A tyrosine sat in the middle of the binding site on this GatB/Yqey family protein from Katanobacteria. It was the only aromatic residue in a mostly helical patch, with a leucine one turn away on one side and a lysine one turn away on the other.

The target sequence: MTVAQIKLKLYEAQKGRDALRVSVLRYLLAAINNAEIAFRTQGKMLGAADVESIIEKQIEQRVDSIQSYKAGNRQDLVDNEAAEMRILKELLDDAQ

The starting design, a 93-residue helical minibinder: SKKEEKEVLKKLIEVVKEPIKELLPSAEEIAEMSDKELKELAEELLVEAMEKLEEEIAKLSEEEFKEVIKEVIKLIVEVLAAIREEERARRRQ

Modelled complex:
């Protein structure tokens, strides 16, 4: 999964007016940009494996949130987190 | 419309032909690339061109955008593949 591929998906989501996907992809690209800056200060280059790790971390955060929302009986929040997590999982599947 | 699609396609190709020379690898590097790597390079060049033509991109519908992107990627890949084959042929001499 390359940054260019994620940007193309963002353009497509914007054209399709898929607000949730736009939000997820923008947040992801912001995290990637921050990681690029941090890598550069260490003399490192951000690679495809690093992008996948960032995506995996964002999925894990949503798994944790889902567990908390289930415990709090908040199915509405569970459904939202699951939809966002599905978008992120699609990116990992496309990386293969 | 088809006219808008062709106009944006032509502009994207013109921007890609302008170097992005700092981003374009040497013929020797291109000769070593797999088909997957050529497509990934084409996608990078396309995104760079789109960032310079955002106003033109905004005029396209979702379906027009998908078609333009598909055609531009195809054309860039064809050019890169021709460069790859030309360099591989030169090496065989």
């Amino acid at each position: 999964m390359t940054v260019a591929q994620i940007k193309l998906k963002l353009y497509e989501a914007q054209k399709g007016r898929d607000a949730l996907r736009v939000s997820v992809l923008r947040y992801l690209l912001a995290a990637i940009n921050n990681a690029e800056i941090a890598f550069r200060t260490q003399g490192k280059m951000l690679g495809a494996a690093d992008v996948e790790s960032i995506i995996e971390k964002q999925i894990e955060q949503r798994v944790d949130s889902i567990q908390s929302y289930k415990a709090g009986n908040r199915q509405d929040l569970v459904d939202n987190e699951a939809a966002e997590m599905r978008i992120l999982k699609e990116l990992l599947d496309d990386a293969q | 419309s088809k006219k808008e699609e062709k106009e944006v396609l032509k502009k994207l190709i013109e921007v890609v032909k302008e170097p992005i020379k700092e981003l374009l690898p040497s013929a020797e590097e291109i000769a070593e690339m797999s088909d997957k790597e050529l497509k990934e390079l084409a996608e990078e060049l396309l995104v760079e061109a789109m960032e310079k033509l955002e106003e033109e991109i905004a005029k396209l519908s979702e379906e027009e955008f998908k078609e333009v992107i598909k055609e531009v990627i195809k054309l860039i890949v064809e050019v890169l593949a021709a460069i790859r084959e030309e360099e591989r042929a030169r090496r065989r001499q």

A script chose the swaps, making each new design from the best one so far, called the working design here. All structures and outcomes were computed predictions, and none was measured.

## Design 1: Ala58 and Leu60

With Ala58 to Ser and Leu60 to Ile in the binder, predicted affinity was essentially unaltered. Both original residues had hydrogen bonded to target Lys15 through the backbone. Ile60, in a loop, kept its bond, while Ser58, in helix 4, only grazed the lysine. The salt bridge from binder Glu51 to target Lys7 also disappeared. Those losses apparently cost little, but with nothing gained, the starting sequence remained the working design.

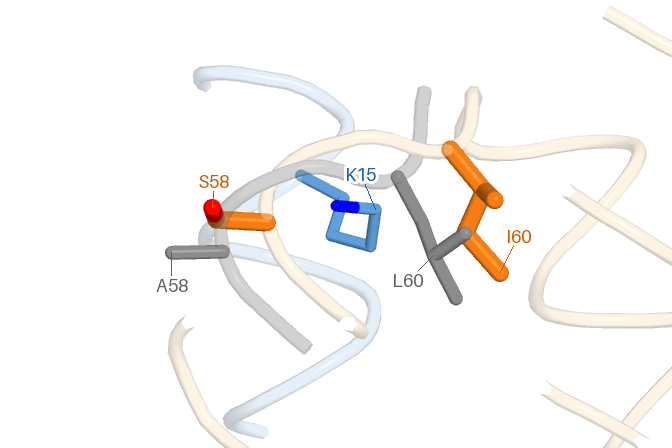
Ala58 to Ser and Leu60 to Ile beside target Lys15, with old side chains in gray, new ones in orange and the target residue in blue. Throughout, dashed lines are the polar contacts of just the one model drawn; the text follows the consensus of the predictions, so the two can differ.

## Design 2: Val47 and Phe65

The variant with Val47 to Pro and Phe65 to Leu lost a great deal of predicted affinity. In binder helix 3, Val47 had rested against target Ala4, Lys7 and Leu8. In helix 5, Phe65 had covered target Tyr11, Glu12 and Lys15. After the swaps, the model could not place the binder with confidence.

Proline tends to disrupt a helix, and leucine offers less surface than a phenyl ring. Either could have been responsible, and both swaps were dropped.

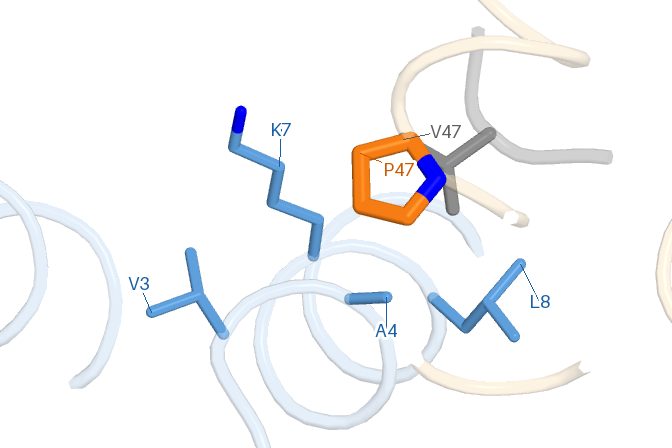
Val47 to Pro, laid onto the earlier design's pose, with target Val3, Ala4, Lys7 and Leu8.

## Design 3: Met50

By the model's reckoning, the Met50 to Ser variant was a far weaker binder than the working design. The methionine had reached from helix 3 to lie against target Leu8 and Tyr11, and with serine there was no reliable pose. A long, flexible, nonpolar side chain can mould itself to a leucine and an aromatic ring, whereas a short polar one probably left them uncovered. Met50 stayed.

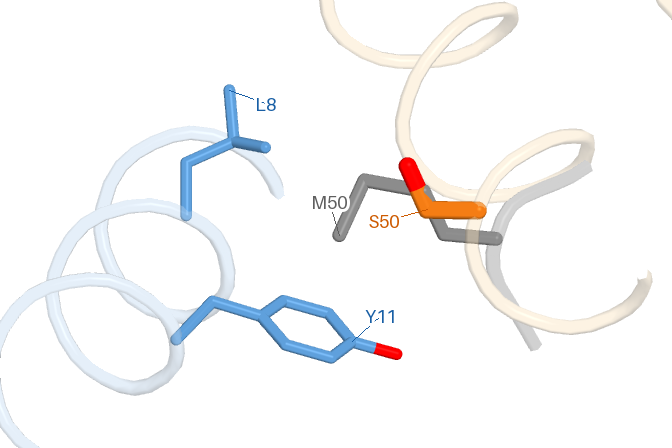
Met50 to Ser, with target Leu8 and Tyr11.

## Design 4: Leu46

Predicted affinity for Leu46 to His was severely compromised, and the swap was discarded. This helix 3 leucine had only brushed target Leu8, yet the variant had no dependable bound arrangement. So faint a contact does not explain the drop. Perhaps the leucine helped pack the binder's own helices, in a space ill suited to a polar ring.

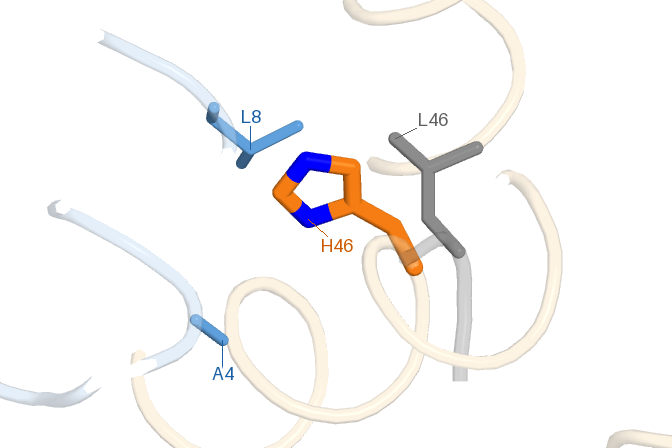
Leu46 to His, superimposed on the earlier design's pose, with target Ala4 and Leu8.

## Design 5: Met50 again

The Met50 to Val variant lost affinity in the prediction and was set aside. Valine still met target Tyr11 but no longer reached target Leu8, and the backbone hydrogen bond from binder Ala58 to target Lys15 went too. The penalty was smaller than with serine, which suggests that nonpolar character did part of the job at position 50 and length did the rest.

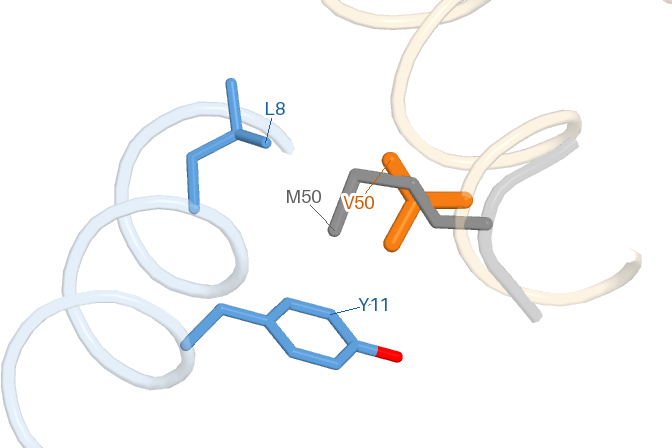
Met50 to Val, with target Leu8 and Tyr11.

## Design 6: Glu62

The model judged the Glu62 to Pro variant about as good a binder as the working design. Glu62 had leaned on target Lys15 and Gly16, and proline kept only the lysine contact. Position 62 lay at the start of helix 5, and a helix's first turn accommodates proline relatively well, which may explain the tolerance. The glutamate's charge seemed dispensable, though the swap was not adopted.

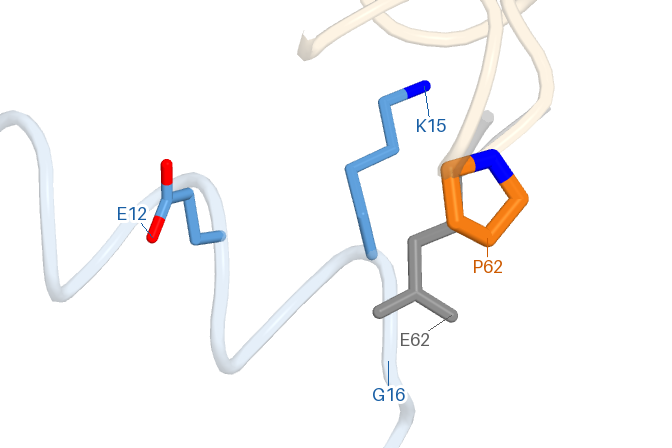
Glu62 to Pro, with target Glu12, Lys15 and Gly16.

## Design 7: Leu9

Predicted affinity improved with binder Leu9 to Lys. Neither residue at this helix 1 position made lasting contact with the target, and the hydrogen bond from binder Glu54 to target Tyr11 was lost, so the contacts do not account for the gain. An indirect effect on the binder's fold is one possibility. Lys9 became part of the working design.

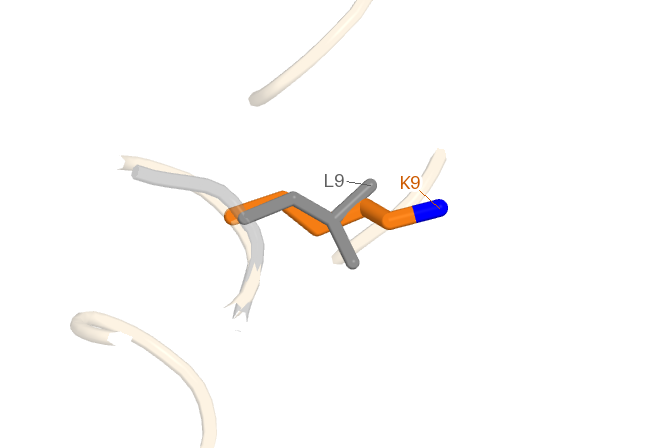
Leu9 to Lys in the binder, with no target residue close enough to draw.

## Design 8: Leu46 again

The Leu46 to Val variant roughly kept its predicted affinity. The shorter side chain gave up the glancing contact with target Leu8. Elsewhere, binder Lys66 settled against target Glu12, and binder Ala58 lost its backbone hydrogen bond to target Lys15.

Set beside the histidine result, this suggests that a nonpolar side chain that fitted mattered more at position 46 than touching the target. The working design retained leucine.

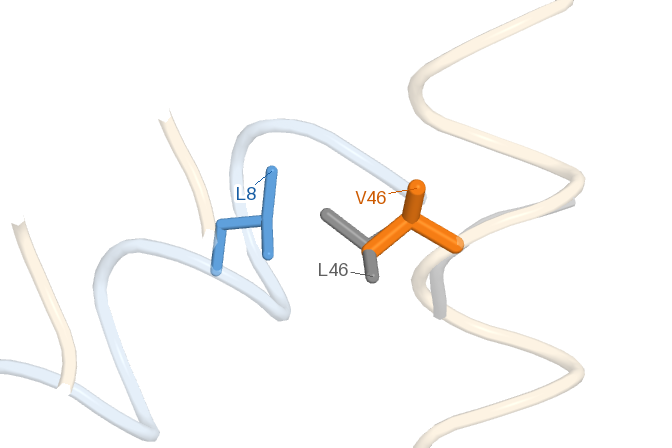
Leu46 to Val, with target Leu8.

## Design 9: Ser61

As modelled, the Ser61 to Lys variant bound about as well as the working design. The serine, in the loop before helix 5, had just skimmed target Lys15, and the new lysine found no steady partner on the target. The side chain probably faced solvent, where either polar residue would be comfortable. The swap was not carried forward.

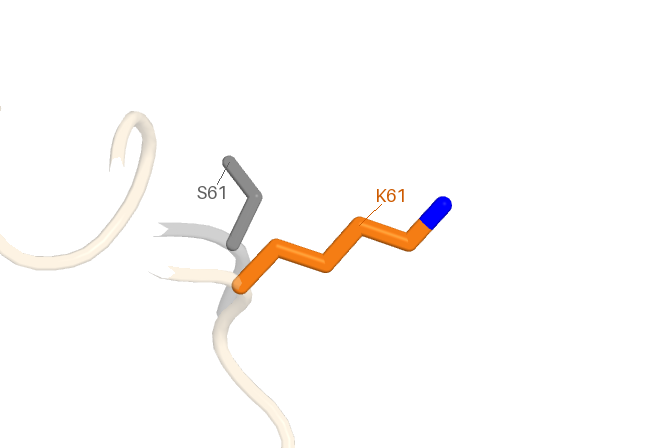
Ser61 to Lys, with no target residue near enough to show.

## Design 10: Glu62 again

For Glu62 to Leu, computed affinity improved. Where the glutamate had touched target Lys15 and Gly16, leucine lay against target Glu12 and Lys15. Binder Lys66 also packed against target Glu12 and formed a salt bridge with it, and binder Glu54 regained its hydrogen bond to target Tyr11.

Glutamate and lysine carry their charges on hydrocarbon stems, which a leucine can cover. Removing a negative charge near target Glu12 may have helped, but proline had done that without benefit, so the new packing is the likelier explanation. Leu62 joined Lys9 in the working design.

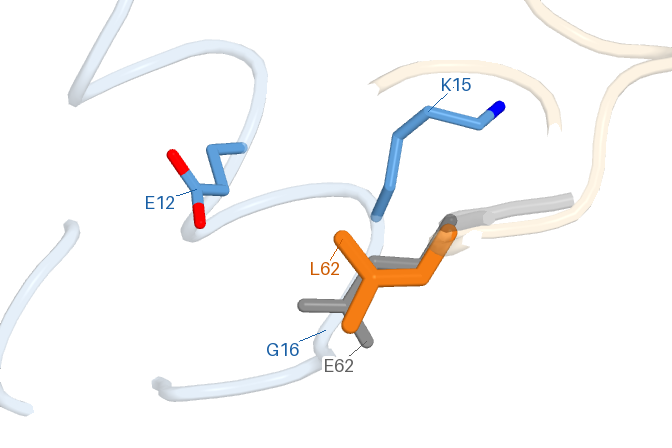
Glu62 to Leu, with target Glu12, Lys15 and Gly16.

## Design 11: Leu60 again

The Leu60 to Glu variant suffered a large loss of predicted affinity and was rejected. Leu60 had made a backbone hydrogen bond to target Lys15, but with glutamate the model found no convincing way to seat the binder. A backbone bond need not depend on the side chain, so that contact alone gives no explanation. Since isoleucine had been tolerated here, a nonpolar side chain may have anchored the loop and held its backbone toward the lysine.

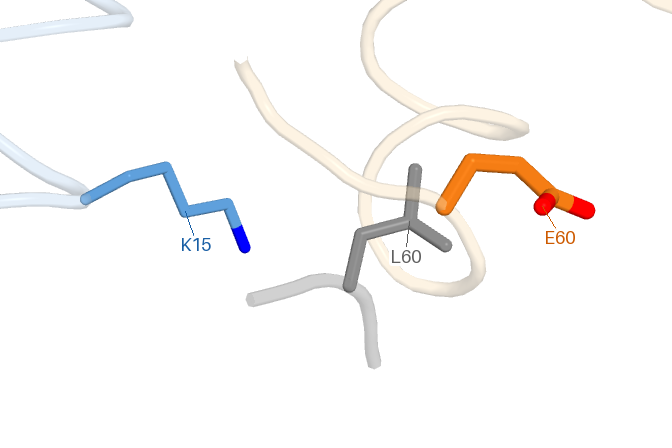
Leu60 to Glu, with target Lys15.

## Design 12: Ile57 and Ile69

By the model's estimate, the variant with Ile57 to Val and Ile69 to Val was a stronger binder than the working design. In helix 4, Val57 kept the backbone hydrogen bond to target Lys15 and added packing against target Tyr11. In helix 5, Val69 sat against target Leu8, which the isoleucine had hardly reached. Meanwhile, binder Glu54 lost its hydrogen bond to target Tyr11, and binder Lys66 its salt bridge to target Glu12.

Smaller side chains thus made fuller contact, perhaps by letting the helices nestle closer to the target. Neither swap was tried alone, so the credit cannot be divided. Both were carried forward.

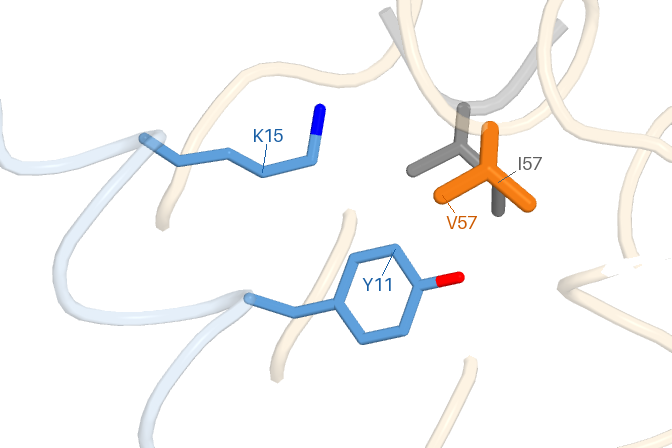
Ile57 to Val, with target Tyr11 and Lys15.

## Design 13: Arg91

Predicted affinity for Arg91 to Gln was about unaltered. Near the far end of helix 5, neither residue engaged the target consistently. The hydrogen bond from binder Glu54 to target Tyr11 returned without evident benefit, another sign that it counted for little. Arg91 stayed.

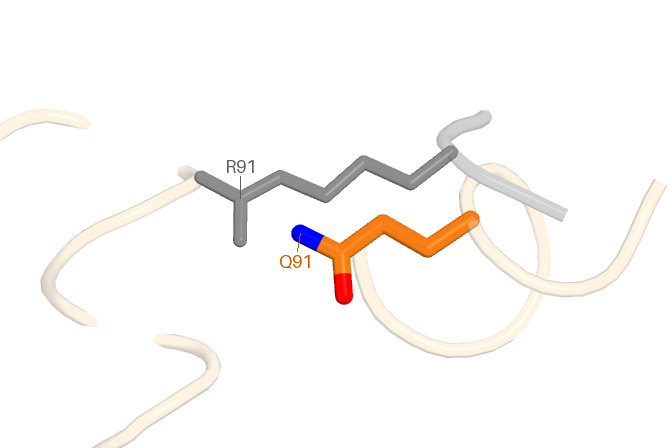
Arg91 to Gln, with no target residue within drawing range.

## Design 14: Glu4

The Glu4 to Ile variant of the binder held on to its modelled affinity. This helix 1 position had no stable contact with the target before or after, which may be why trading a charge for a nonpolar group made so little difference. The working design was unchanged.

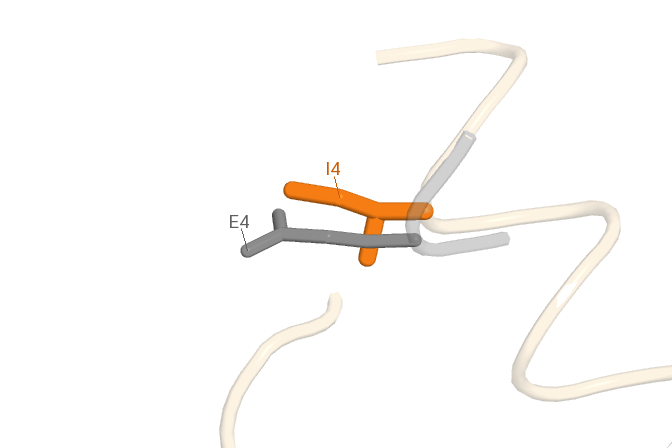
Glu4 to Ile in the binder, with no target residue close enough to appear.

## Design 15: Glu44 and Leu46

The model rated the variant with Glu44 to Gly and Leu46 to Val a weaker binder than the working design. Glycine, like the glutamate, only grazed target Ala4, and Val46 again lost the light touch on target Leu8. These small changes explain little.

Glycine's flexibility could have loosened helix 3, and valine alone had been tolerated earlier. That was in a different working design, however, so a joint effect remains possible. Neither swap was kept.

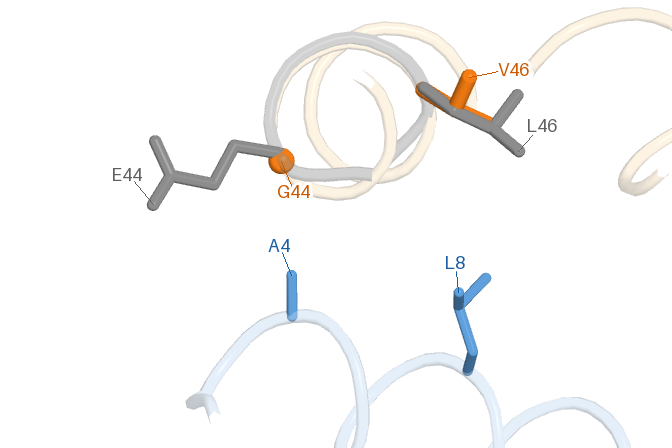
Glu44 to Gly and Leu46 to Val, with target Ala4 and Leu8.

## Design 16: Glu32

With Glu32 to Lys, expected affinity stayed about the same. Neither side chain made persistent contact with the target from this spot in helix 2, so the reversed charge was probably too remote to matter. The swap was left out.

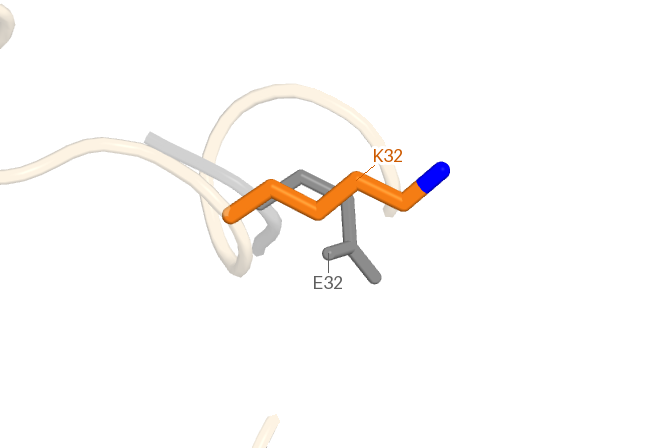
Glu32 to Lys, with no target residue near enough to draw.

## What this target wants from a binder

The best design overall was design 12, which carried Leu9 to Lys, Ile57 to Val, Glu62 to Leu and Ile69 to Val. It was predicted to bind far better than the start, with a confidently modelled interface.

Its sequence: SKKEEKEVKKKLIEVVKEPIKELLPSAEEIAEMSDKELKELAEELLVEAMEKLEEEVAKLSLEEFKEVVKEVIKLIVEVLAAIREEERARRRQ

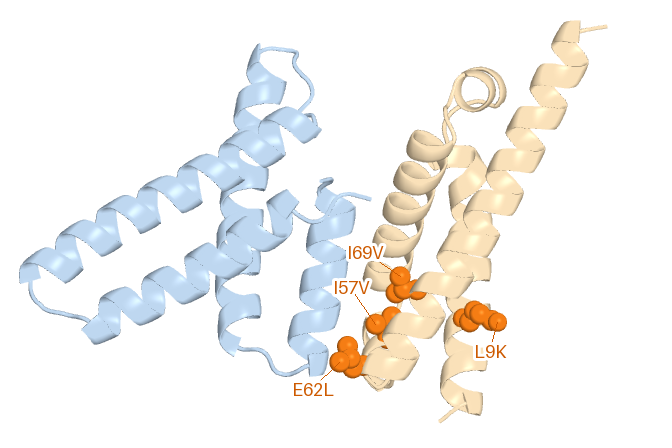
The whole final complex, with the target in pale blue, the binder in pale orange and the side chains that differ from the start as orange spheres.

The predictions favored nonpolar cover for target Leu8 and Tyr11, supplied by binder Val47, Met50, Val57, Phe65 and Val69. Fit seemed to matter more than bulk: position 50 did best with methionine's reach, while 57 and 69, changed together, did better as valines. At position 62, the favored side chain was a leucine lying along target Glu12 and Lys15.

Around that centre, the backbone at binder positions 57 and 60 hydrogen bonded to target Lys15. Binder Glu43 hydrogen bonded to target Gln5, binder Glu51 paired with target Lys7, and binder Glu40 and Lys66 rested on target Thr2 and Glu12, respectively. Several polar contacts came and went without tracking the outcome, so they appeared less decisive than the packing.

The predictions also favored aliphatic residues at binder positions 46 and 60, probably as structural support. They argued against histidine at 46, glutamate at 60 and a short side chain at 50. Less certainly, because each came with a second swap, they argued against shrinking Phe65 or putting proline or glycine within helix 3.